The target is a flavin reductase from Micromonosporaceae.

Target sequence: MTEGTEHLPARPSWDCRVCAQPWPCPPARETLGRGHNRMDLAVKMWDYLEEAARDMPQVPAPELFDRFLRWTQ

Starting nanobody (VHH), numbered sequentially along the chain: QWQLVESGGGLVQAGGSLRLSCTASGFILSDFYNGWYRQTAGNEREWVAFILKSGITFVADSVKGRFTISRDNAKNTVYLQMNSLKPEDTAVYYCATLGTLRGRTVSYWGQGTPVTVSS

The two are predicted to dock like this:
């Protein structure tokens, strides 16, 4: 139950550990958005983007931006 | 002590180009996320481009193919090359840095550099 309620990324795939969708999945986005103000969220998602770019060097940077940052705008 | 200074703005005709510069003093730019934002009268600041600590860059859809962000670490300076300018690009452009310092989110903004694109 506890792991099933925390939508966190698996590494290095960055798929959600709960729903297997690309992280941040919709539930993760809701949790992140409710837990942080706009500036804190942006910095946190930039930090994740840096990590994801290292794990997924084959993914073009614009796709990572769309995935990690556009939804926070 | 920490300061961001923008320069390079001004008046330009549509179709023209400008290069904005943002030089930091008191801290190392590449330790933070750096970006350019712009603000038109009566609107919120909107993101234009940013560069990660690693050097990976992104630009907003509205300026894709026209604007390029870059950073010269030796000069502690980030640039915004603006080509094929349109009147819609008229705004005050702000350089910003964002990051975490000792567990706290910090942000620094320049005073802004006006850009006017005449038709």

All structures and effects on binding described here are computed, not measured.

Trial 1 makes the change K53->N in the binder's CDR2 and scores below the starting design, which remains the incumbent. K53 hydrogen-bonds to target E50 through its backbone. Asparagine could in principle do the same, but the variant cannot be placed reliably, so the cause is unclear.

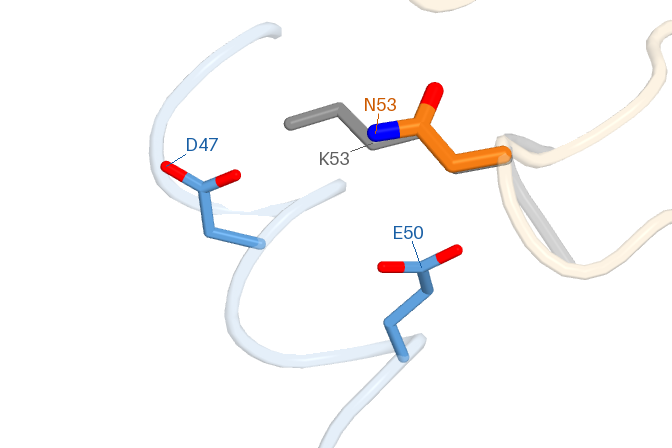
K53->N beside target D47 and E50, with the old side chain in gray, the new one in orange and target residues in blue. Only one of the repeated predictions is pictured each time, with dashes for its possible hydrogen bonds; the discussion ignores those that don't recur across predictions.

In trial 2, L52->Q is predicted to weaken binding. The CDR2 leucine rests against target L49 and E50, whereas the variant has no dependable binding geometry. A polar amide may be a poor substitute beside the nonpolar side chain of target L49.

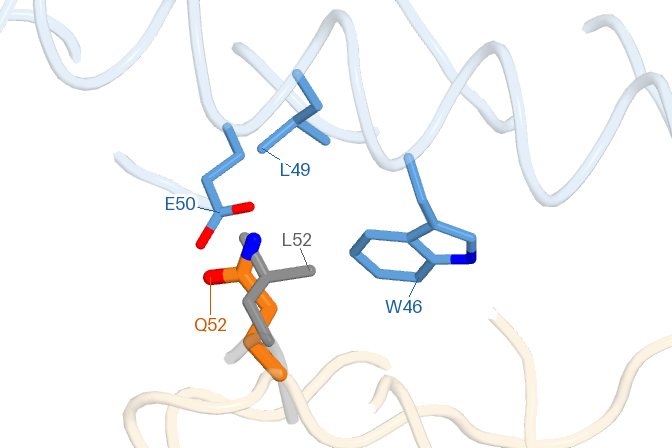
L52->Q with target W46, L49 and E50.

Trial 3, F58->V in CDR2, scores about level with the incumbent and is not kept. Valine still meets target A61 and F65 but no longer reaches L49, suggesting that this hydrophobic patch does not require an aromatic partner.

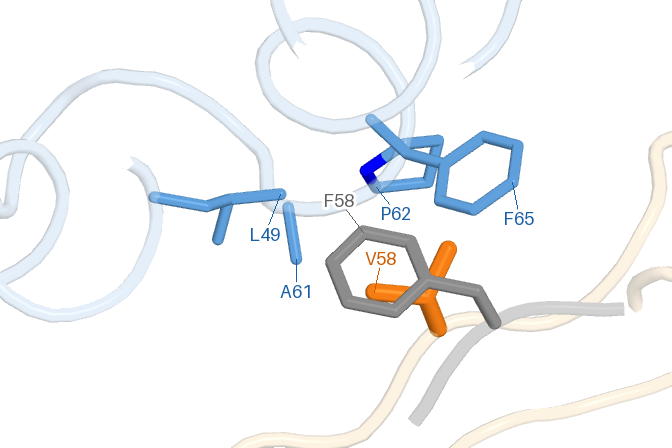
F58->V with target L49, A61, P62 and F65.

Trial 4 pairs S54->K in CDR2 with T105->Y in CDR3, and the calculation disfavors it. In the incumbent, S54 hydrogen-bonds to target E50, while T105 lies against target M39, D40 and V43 and hydrogen-bonds to D40. Larger residues may not fit where these small hydroxyl side chains sit, but the variant's placement is uncertain and neither change can be singled out.

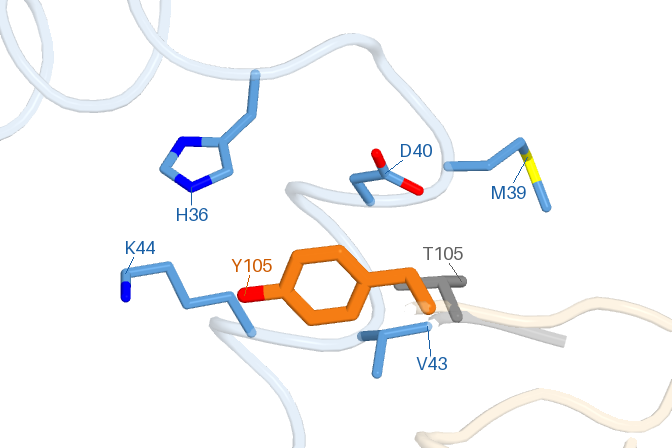
T105->Y with target H36, M39, D40, V43 and K44.

With Y33->L in trial 5, predicted affinity is essentially unchanged, and the incumbent stays. The CDR1 tyrosine contacts target W46, D47 and E50, hydrogen-bonding to the backbone of W46 and D47 and to the D47 side chain. Leucine keeps only the packing against W46. Elsewhere, binder K53 gains packing against target E50, and binder L98 loses target M39.

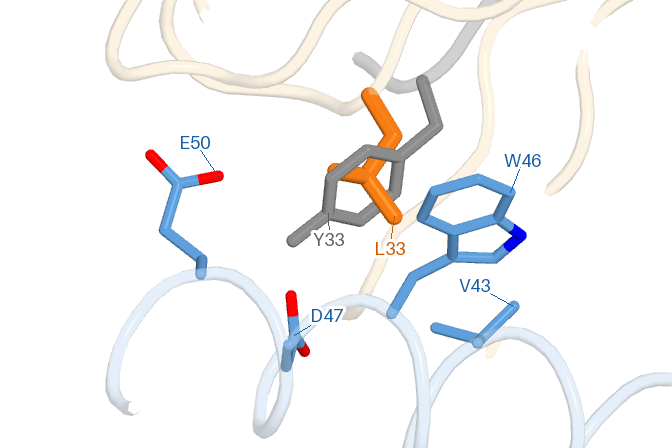
Y33->L with target V43, W46, D47 and E50.

Trial 6 tests Y33->F, which scores on a par with the incumbent and is set aside. The ring stays against target W46 and D47 without the hydrogen bonds or the E50 contact, and binder L52 parts from target L49. The tyrosine hydroxyl appears to add little in this background.

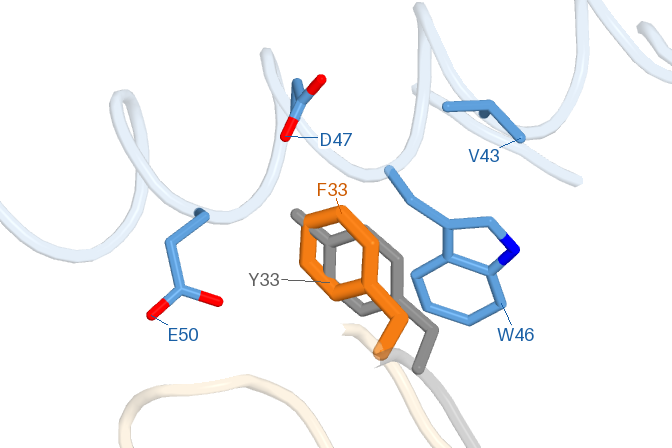
Y33->F with target V43, W46, D47 and E50.

Trial 7 combines G99->V and T105->W in CDR3, and the modelled interface deteriorates. Binder G99 only grazes target V43, while T105 sits against target M39, D40 and V43. No reliable complex emerges for the variant; added bulk at either position may crowd this helix.

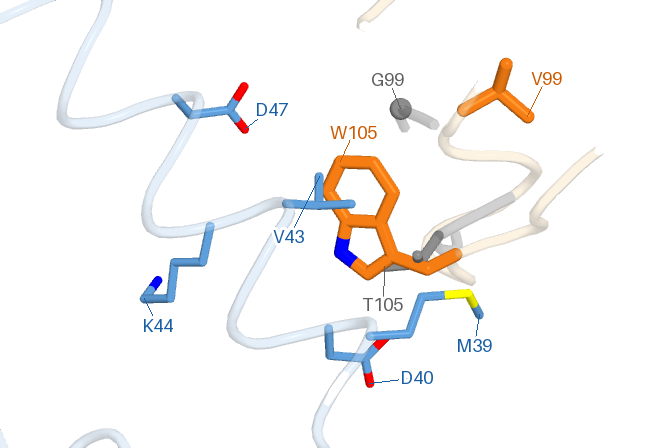
G99->V and T105->W laid onto the earlier design's pose, with target M39, D40, V43, K44 and D47.

In trial 8, V59->Y is neither favored nor disfavored and is not retained. Neither residue at this CDR2 position makes lasting contact with the target, which fits the neutral result, although binder L98 loses its contact with target M39.

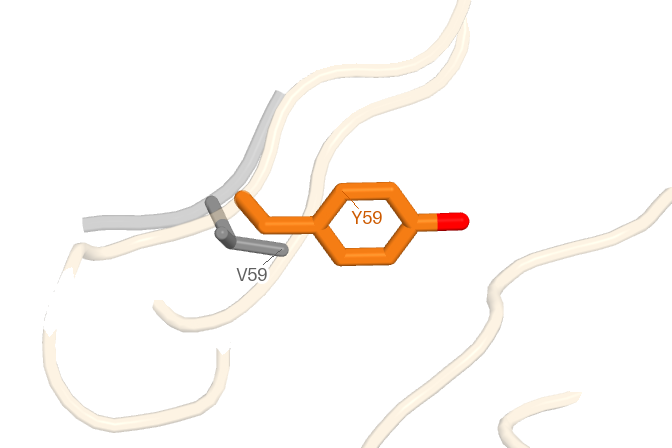
V59->Y, with no target residue close enough to be drawn.

Trial 9 introduces T105->S and S107->E in CDR3; predicted affinity increases, and the variant becomes the incumbent. Serine keeps the hydrogen bond to target D40 and the packing against M39 and D40, though not V43 in this model. The longer glutamate lies against target M39, which S107 hardly reaches. The gain could come from either change.

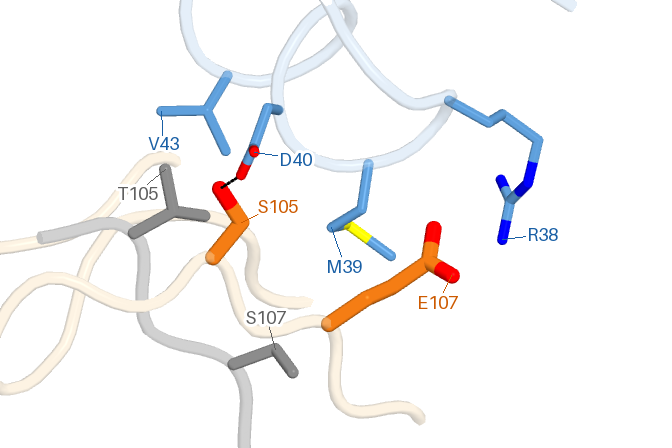
T105->S and S107->E with target R38, M39, D40 and V43.

Trial 10, F58->L, scores above the new incumbent and is carried forward. In this background the phenylalanine contacts only target A61, whereas leucine engages L49 as well. A flexible aliphatic side chain may fit the patch better than a flat ring, with more reach than valine.

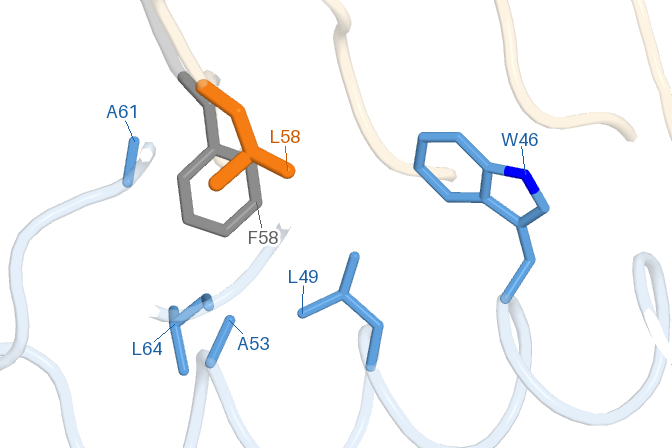
F58->L with target W46, L49, A53, A61 and L64.

Together, L52->H and S105->F in trial 11 are predicted to weaken binding greatly. In the incumbent's model, L52 leans on target W46 and E50, and S105 touches target M39, D40 and V43 while hydrogen-bonding to D40. The variant finds no convincing orientation. As in earlier trials, polarity at 52 or bulk at 105 may be responsible, and phenylalanine cannot supply the serine's hydrogen bond.

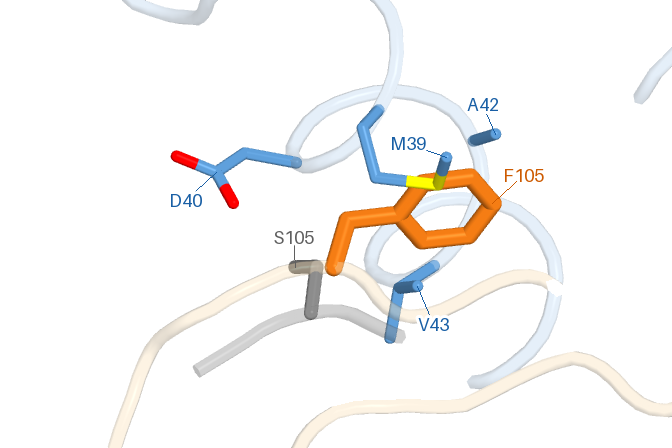
S105->F laid onto the earlier design's pose, with target M39, D40, A42 and V43.

Trial 12 makes the CDR3 changes L98->T and T100->V, and the modelled interface improves markedly, so both enter the incumbent. Binder L98 contacts target A42, V43 and W46, while threonine retains only W46. Position 100 just brushes target V43 before and after. The contacts do not explain so large a gain, and neither change is tested alone.

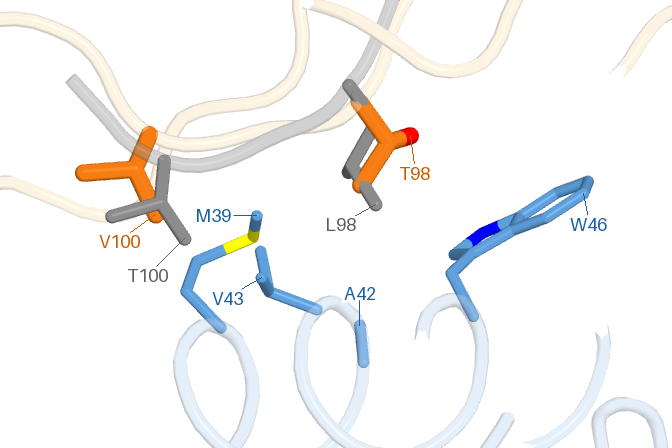
L98->T and T100->V with target M39, A42, V43 and W46.

With Y33->H and I56->L in trial 13, predicted affinity decreases. Histidine preserves the hydrogen bond to target D47 and the contacts with W46 and E50, but not the packing against D47. In CDR2, I56 spans target A53 and R54, whereas leucine meets only A53. Binder F50 also loses target F65, so generally looser packing may account for the decline.

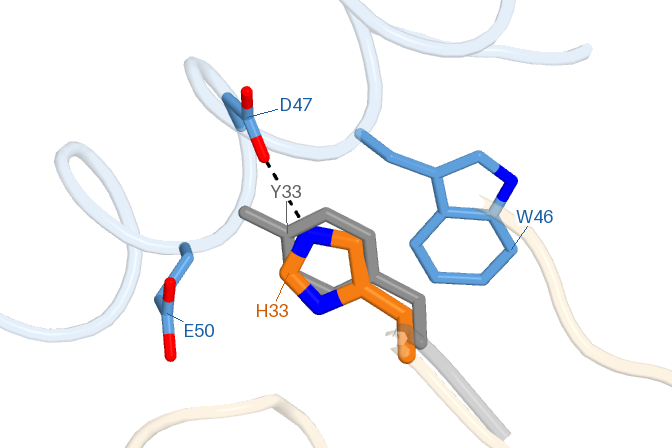
Y33->H with target W46, D47 and E50.

Trial 14, Y33->W with S54->H, scores far below the incumbent. Tryptophan extends to target V43 and hydrogen-bonds to E50 instead of D47. Histidine packs and hydrogen-bonds with target E50 and R54, but the backbone hydrogen bond from position 54 to E50 disappears. Binder V100 also settles against target V43. The larger side chains add contacts, but perhaps at the cost of the fit around target E50.

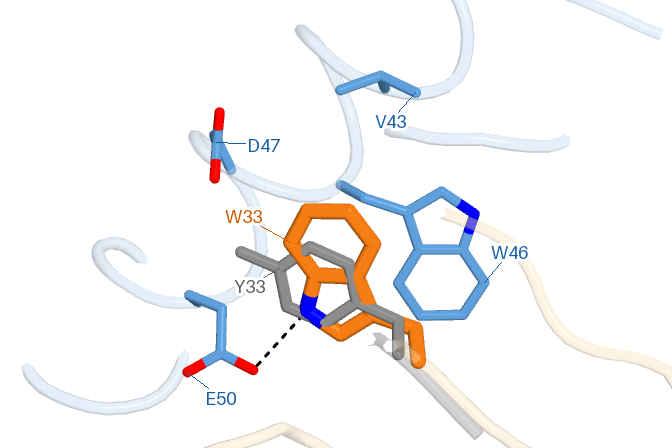
Y33->W with target V43, W46, D47 and E50.

In trial 15, T98->E is strongly disfavored by the calculation. Glutamate keeps the threonine's contact with target W46 and adds a hydrogen bond to it, while binder S105 loses target V43. Placing a charge against this largely nonpolar surface probably costs more than the hydrogen bond returns.

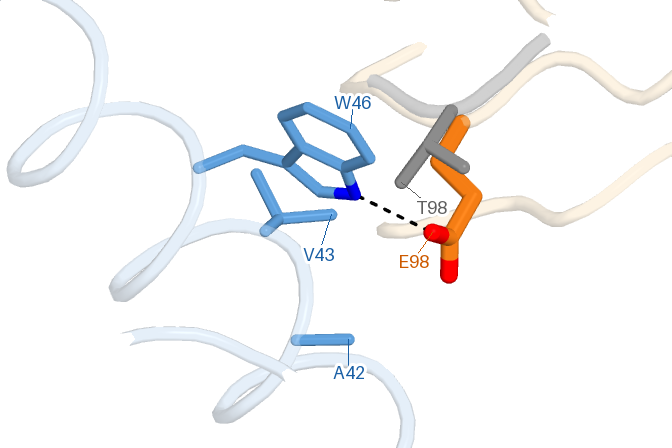
T98->E with target A42, V43 and W46.

Trial 16 couples S54->K with V59->I and is predicted to weaken binding. Lysine keeps the backbone hydrogen bond to target E50 and lies against that residue, but gives up the serine's side-chain bond and brings a positive charge near target R54. Binder Y33 gains a hydrogen bond to target E50. Position 59 stays at the fringe of target A61 and P62, so lysine is the likelier cause, though it is not isolated.

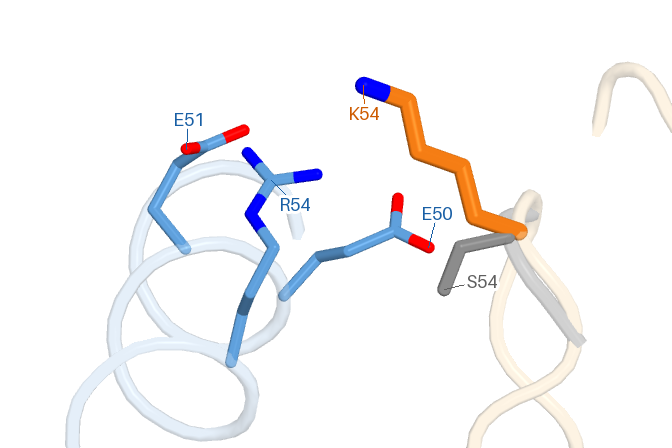
S54->K with target E50, E51 and R54.

Trial 17 applies L58->F and L101->Y, and the modelled interface deteriorates sharply. Phenylalanine adds target A53 and L64 to the leucine's contacts with L49 and A61, while binder I56 loses A53, suggesting that the ring displaces its neighbor. This agrees with trial 10. Position 101 in CDR3 has no consistent target contact in either form, but an indirect effect remains possible.

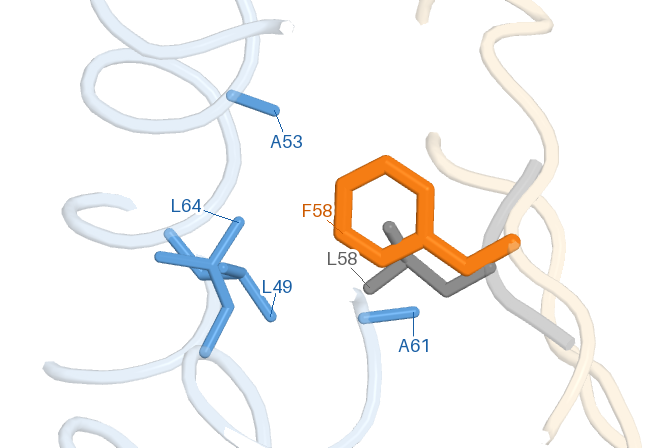
L58->F with target L49, A53, A61 and L64.

With K53->Y and E107->F in trial 18, predicted affinity decreases steeply. Position 53 keeps its backbone hydrogen bond to target E50, and position 107 still rests on target M39. Binder Y33 no longer packs against target D47, but that alone hardly explains the size of the drop.

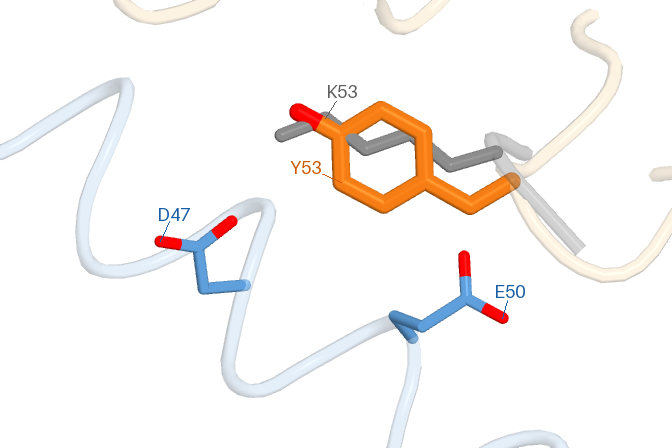
K53->Y with target D47 and E50.

The best design overall is the incumbent from trial 12, carrying F58->L, L98->T, T100->V, T105->S and S107->E. It scores far above the start, and its interface is predicted with confidence.

Final sequence: QWQLVESGGGLVQAGGSLRLSCTASGFILSDFYNGWYRQTAGNEREWVAFILKSGITLVADSVKGRFTISRDNAKNTVYLQMNSLKPEDTAVYYCATTGVLRGRSVEYWGQGTPVTVSS

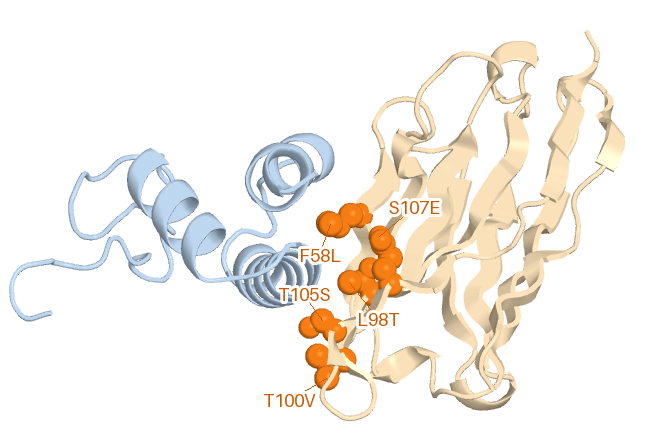
The whole final complex, with the target in pale blue, the binder in pale orange and side chains that differ from the start as orange spheres.

The predictions favor a binder that covers this helical surface with moderately sized hydrophobic residues and small hydrogen-bonding ones. Binder Y33, F50, L52 and T98 surround target W46, while the backbone of binder K53 and S54 and the S54 hydroxyl hold target E50. Binder I56 covers target A53 and R54, and position 58, best as leucine, covers target L49 and A61. From the framework, W47 meets target A61, P62 and F65, and D61 meets target P62, though neither is varied. At target M39, D40 and V43, the preferred binder combination is a small hydroxyl at 105 with glutamate at 107. Binder T98 and V100 are likewise favored as a pair, and position 33 tolerates leucine or phenylalanine in the starting background.

The calculation disfavors glutamate at binder position 98, glutamine at 52 and asparagine at 53. On the evidence of paired changes, it also argues against aromatic residues at 105, lysine or histidine at 54, and histidine or tryptophan at 33, even where the new side chain touches more of the target.